User: Which surface of the target does this minibinder cover? The target is a type 11 methyltransferase from Bacteroidota, or possibly one domain of it.

Target: MKTVKIFKTNVRNYKDVANIVTSLLIIYPSYKINFDLADGDNILRIEANQCEIDTDQIMQYMVSIGYSCEGIE

Starting binder: NLSPGEQERQFRQFQKIAKKFIKKFKKATTFEQKLKLGLEAVEEFSKVSKDKKLLKNLIFLLLFLTISNKKERQAIFKAAAAKIDQ

Here is the predicted structure of the unmutated complex.
Amino acid sequence: MKTVKIFKTNVRNYKDVANIVTSLLIIYPSYKINFDLADGDNILRIEANQCEIDTDQIMQYMVSIGYSCEGIE
Amino acid sequence: NLSPGEQERQFRQFQKIAKKFIKKFKKATTFEQKLKLGLEAVEEFSKVSKDKKLLKNLIFLLLFLTISNKKERQAIFKAAAAKIDQ
């Protein structure tokens, strides 16, 4: 079963994107993660196969490191 | 700049270290044990990369995943971040 969660964020640069995505994939190796800054929407997309996505933990993490993060979907 | 193959090896090295410390943190019961583990994790991650922001993000997420007490997380992160900045 495939689960997808999409978050709107205020992450604004690709260096920060790279660090966030890398950190999440190291900790959650079964996630597929895409982060898109095009169009100024700053969208974090997480896809999990055969597991759940810990949405609250992801949002709390993003806020704790200084970004807004709101689930949309 | 790292080649795609070198980036993949670095990524897998980080994963091995993270998996090890997640297990160790789950067994730790005292603040002192958790603090020691946080500083050890910094030392091991630092062998893989000198990117200080990546190291801080990794340590923060590792602590966030494994330590529920916010004050403990904050104290350990402060010490770990200071070690990274050295």

Expert: It covers two helical stretches of the target, one running from D16 to I27 and the other carrying Q57, Q60, Y61 and S64. The binder's third helix lies across both, while its first helix meets target L25 and I26. All structures and effects described here come from a structural model, so they are plausible predictions that no experiment has checked. Each mutant is compared with the parent, meaning the best design so far.

User: What does L to K at position 61 do?

Expert: Predicted affinity decreases. Binder L61, in the third helix, nestles among target S23, L24, I27 and Y61. The mutant has no reliable bound structure, but the likely problem is burying a charge in a largely hydrophobic site.

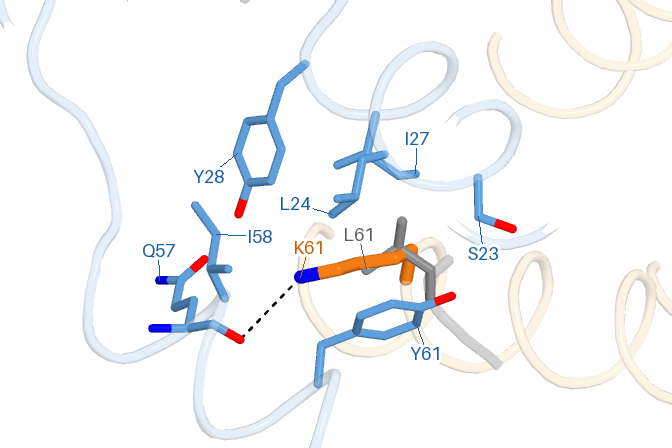
L to K at position 61 is shown with target S23, L24, I27, Y28, Q57, I58 and Y61, with the old side chain gray, the new one orange and the target's residues blue. Each close-up shows one of several predicted models, with close polar atoms joined by dashes; the discussion ignores those that don't recur across predictions.

User: And L to K at position 62, next door?

Expert: This mutant is expected to be a weaker binder. Binder L62 only grazes target I27, and the mutant cannot be placed with confidence, so the contacts do little to explain the loss.

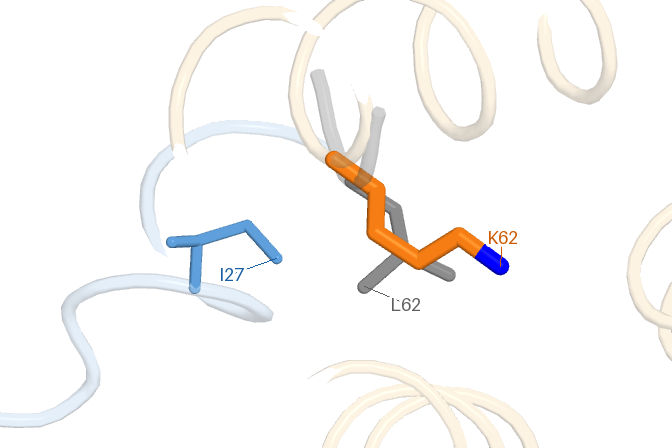
L to K at position 62 appears beside target I27.

User: What about F to S at position 11 with D to T at position 51?

Expert: The pair comes out behind in the prediction. Binder F11, in the first helix, rests on target L25 and I26, while the binder's loop residue D51 brushes target N19. How the mutant sits is uncertain. Serine may leave that hydrophobic patch uncovered, but either substitution could be responsible.

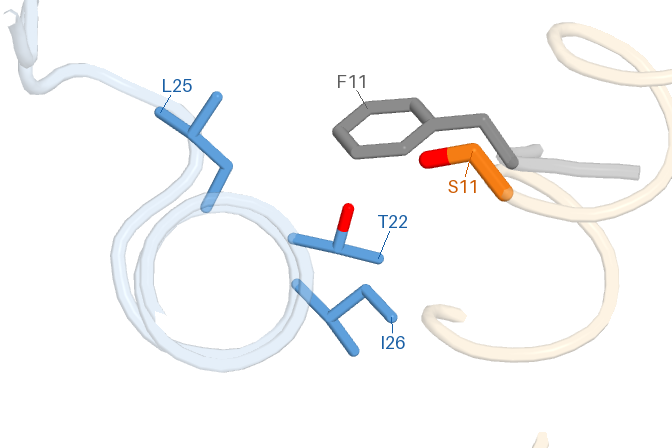
F to S at position 11 is drawn with target T22, L25 and I26.

User: How does N to T at position 57 fare with L to Y at position 61?

Expert: The calculation disfavors it. Binder N57 lightly touches target N19, I20, S23 and Y61, and binder L61 fills the space between the target helices. No dependable arrangement emerges for the mutant. Tyrosine may be too bulky for that space, though its effect cannot be separated from the threonine's.

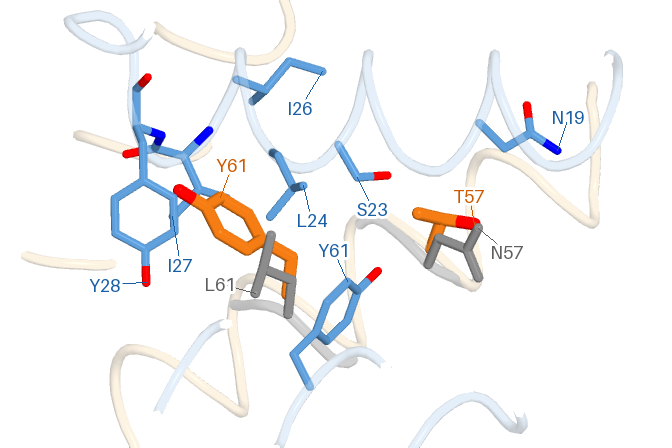
L to Y at position 61 and N to T at position 57 are laid onto the parent's pose, with target N19, S23, L24, I26, I27, Y28 and Y61.

User: What happens with Q to M at position 15 and K to Y at position 53?

Expert: Predicted affinity is about the same, so the parent stays. Methionine keeps the glutamine's contact with target I26 and also reaches P29. Tyrosine trades the lysine's salt bridge to target D16 for a hydrogen bond and lies against target K15 and N19. Binder L65 also meets target Q57. The added packing may offset the lost charge pair.

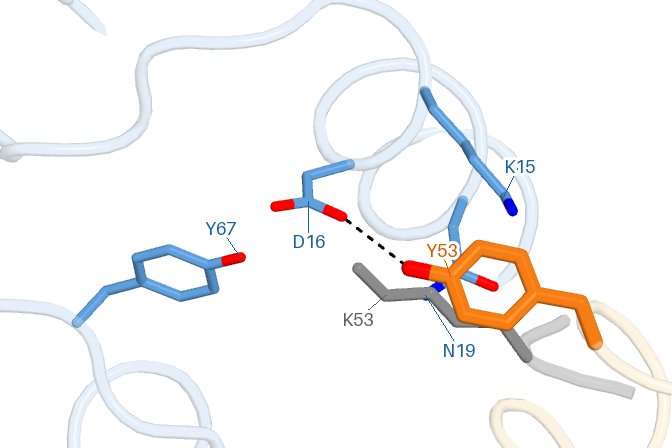
K to Y at position 53 is shown among target K15, D16, N19 and Y67.

User: And Q to L at position 15 with F to D at position 60?

Expert: This mutant is predicted to bind more weakly. In the parent, binder Q15 leans on target I26, and binder F60 on target Y61 and S64. The new contacts cannot be modelled reliably. Stripping water from a charged aspartate could be costly, but the leucine may also contribute.

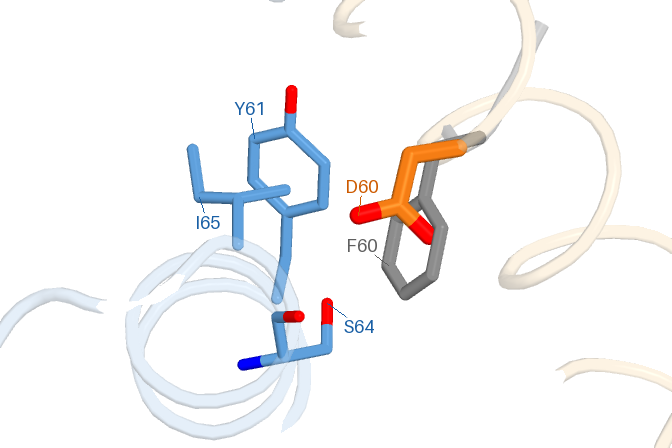
F to D at position 60 appears with target Y61, S64 and I65.

User: What about F to W at position 14 with K to R at position 53?

Expert: The prediction puts it level with the parent, and neither substitution is kept. Tryptophan sits on target I26 as phenylalanine does, and arginine preserves the salt bridge to target D16 while reaching N19. Binder Q15 gains a hydrogen bond to the target's L25 backbone, and binder I22 and L58 meet target I27, all without a clear net benefit.

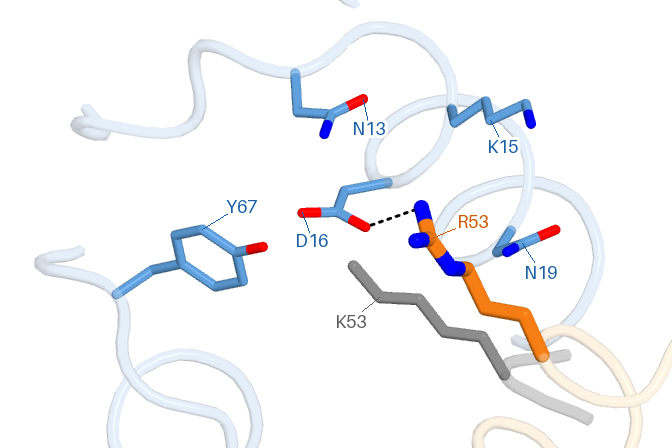
K to R at position 53 is drawn with target N13, K15, D16, N19 and Y67.

User: What does F to Q at position 60 do?

Expert: Predicted affinity increases greatly, and this mutant becomes the parent. Glutamine keeps the phenylalanine's packing against target Y61 and S64, extends to I65 and hydrogen bonds to S64. Binder K53 gains a hydrogen bond to target Y67, while binder N57 meets target I65 and forms a hydrogen bond from its own backbone to target Y61. A flexible, neutral amide seems to suit this partly polar surface better than a rigid ring.

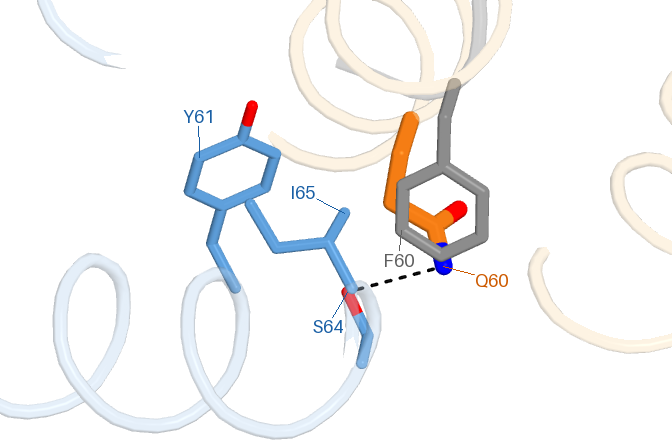
F to Q at position 60 is shown against target Y61, S64 and I65.

User: On that parent, how does F to V at position 64 fare?

Expert: It is predicted to bind far more tightly, so the valine is carried forward too. Binder F64 spreads over target Q57, Q60, Y61 and S64, with a backbone hydrogen bond to Q57, whereas valine touches only target Q57 and Q60. Binder N57 now packs against target Y61 instead of hydrogen bonding to it, binder Q60 shifts its hydrogen bond to the backbone of target S64, and binder L65 reaches target Q57. The smaller side chain probably lets the helix seat better.

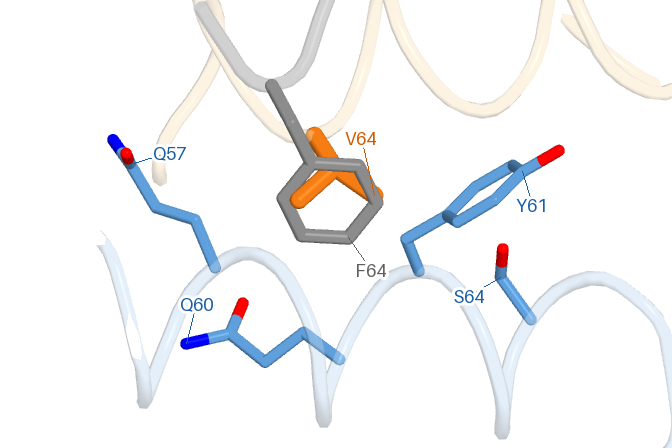
F to V at position 64 appears with target Q57, Q60, Y61 and S64.

User: And L to A at position 58?

Expert: It comes out far behind in the prediction. Binder L58 presses on target S23 and I26, while alanine scarcely reaches S23. The shortened side chain likely leaves a gap in the interface.

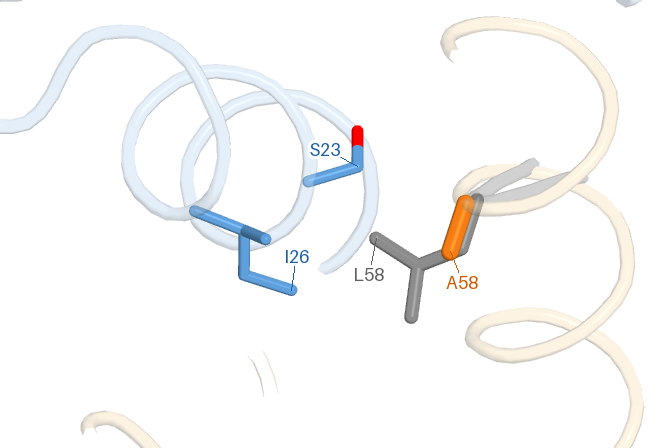
L to A at position 58 is drawn beside target S23 and I26.

User: What about L to K at position 54 with V to M at position 64?

Expert: The calculation strongly disfavors the pair. Binder L54 skims target N19, T22 and S23, and lysine retains only a faint contact with N19. Methionine keeps the valine's contacts, adding target Y61 and a backbone hydrogen bond to target Q57. Binder L61 gains target Y28, but binder N57 and L65 lose their packing on target Y61 and Q57 respectively, and binder Q60's hydrogen bond leaves the target's S64 backbone for its side chain. This mutant alone cannot show which substitution matters.

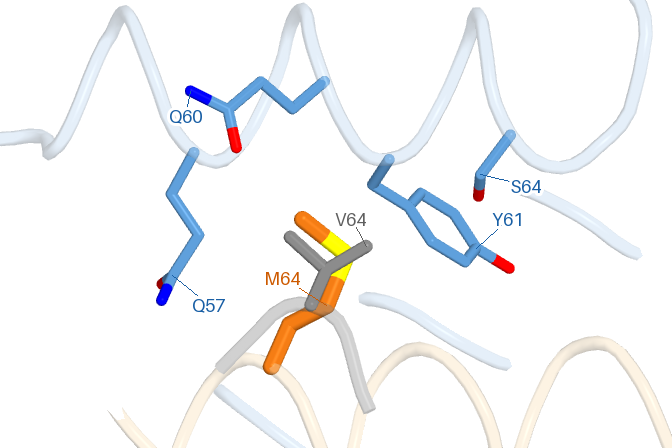
V to M at position 64 in the double mutant is shown with target Q57, Q60, Y61 and S64.

User: What does V to M at position 64 do by itself?

Expert: Predicted affinity decreases sharply, so methionine is enough for a large loss. It packs against target Q60 and Y61, where valine meets Q57 and Q60, and its backbone hydrogen bonds to target Q57. Binder L61 and L62 gain contacts, but binder N57 swaps its packing on target Y61 for a backbone hydrogen bond, and binder Q60 loses both target I65 and its bond to the S64 backbone. Like phenylalanine, methionine may be too large for the helix to settle.

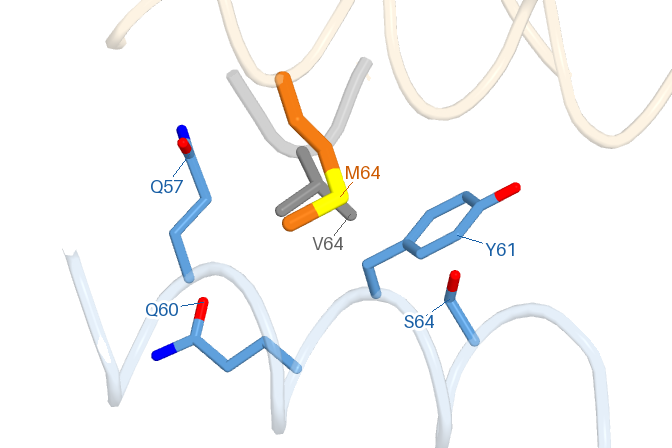
V to M at position 64 alone appears with target Q57, Q60, Y61 and S64.

User: And L to V at position 62?

Expert: The prediction is essentially unchanged, and leucine stays. Both side chains only brush target I27. Given the lysine mutant, nonpolar character may matter more here than exact size.

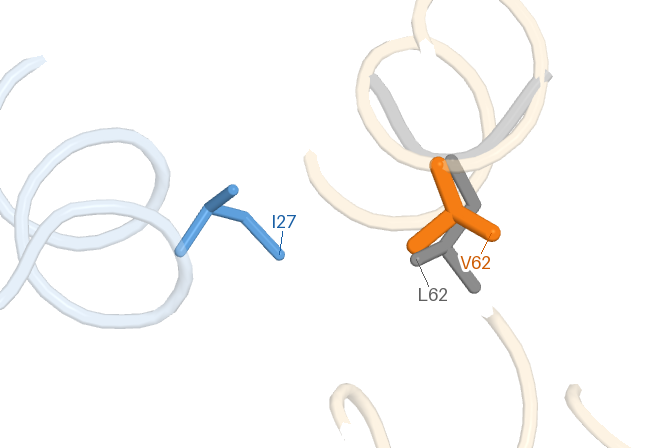
L to V at position 62 is drawn next to target I27.

User: How does L to S at position 54 fare?

Expert: This mutant is expected to be a much weaker binder. Serine hydrogen bonds to target N19 but gives up the leucine's light contacts with T22 and S23, and binder N57 no longer packs against target Y61. The new bond apparently cannot replace the leucine's nonpolar bulk.

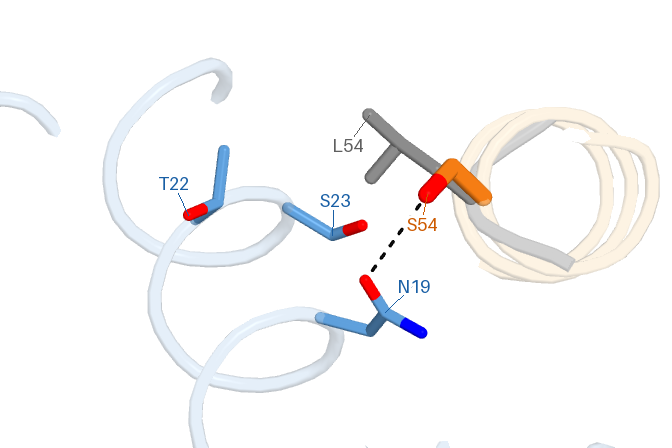
L to S at position 54 is shown with target N19, T22 and S23.

User: And L to T at position 54?

Expert: It is predicted to bind far more weakly as well. Of the leucine's partners, threonine grazes only target N19, and binder N57 again loses its packing on target Y61. Leucine may help position the helix more than its light contacts suggest.

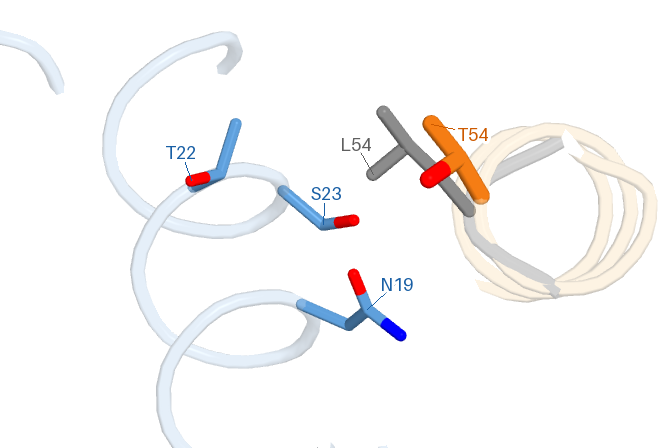
L to T at position 54 appears with target N19, T22 and S23.

User: What about F to L at position 11 with L to K at position 65?

Expert: The pair comes out ahead in the prediction and becomes the parent. Binder L11 covers target L25 and I26 as phenylalanine does. Binder L65 touches target I27 and Q57, whereas lysine lies along I27 and Y28 and forms a salt bridge with target D54. Nearby contacts shift: binder Q15 gains a hydrogen bond to the target's L25 backbone, binder L58 moves from target S23 to I27, and binder Q60 loses its bond to the target's S64 backbone. The salt bridge is a plausible cause of the gain, but neither substitution is tested alone.

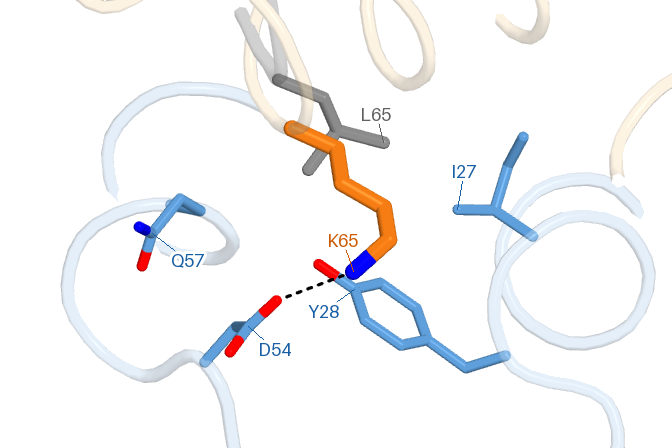
L to K at position 65 is drawn with target I27, Y28, D54 and Q57.

User: Which design is best overall?

Expert: The one combining F to L at position 11, F to Q at position 60, F to V at position 64 and L to K at position 65. It is predicted to bind far more tightly than the start, and its interface is modelled with confidence.

Its sequence is: NLSPGEQERQLRQFQKIAKKFIKKFKKATTFEQKLKLGLEAVEEFSKVSKDKKLLKNLIQLLLVKTISNKKERQAIFKAAAAKIDQ

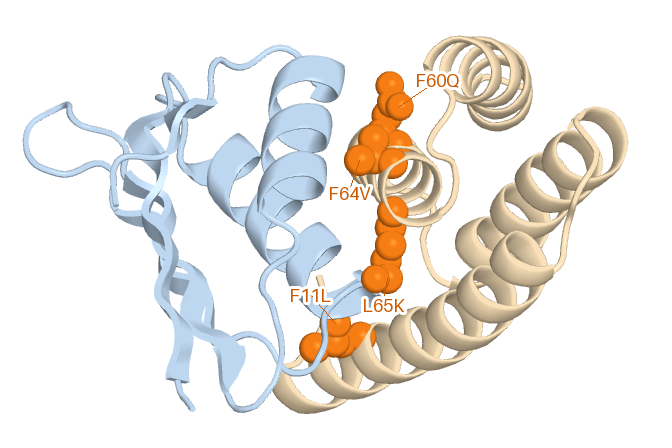
The whole complex is shown with the target pale blue, the binder pale orange and the side chains that differ from the start as orange spheres.

User: So what does this target want from a binder?

Expert: The predictions favor a hydrophobic center on the binder's third helix: L61 between the target helices, L58 on target I26 and I27, and L54 by target N19 and T22. Nonpolar side chains at binder positions 11 and 14 cover the patch formed by target L25 and I26, and position 62 accepts leucine or valine.

Along the target helix bearing Y61, fit appears to count for more than bulk, with a neutral glutamine favored at binder position 60 and a compact valine at 64. At the edges, binder K53 and K65 pair with target D16 and D54, although position 53 seems tolerant and K65 is favored only as part of a double substitution.

The calculations argue against lysine at binder positions 61 and 62, alanine at 58, small polar residues at 54, phenylalanine at 60, and large side chains at 64, even where those touch more of the target.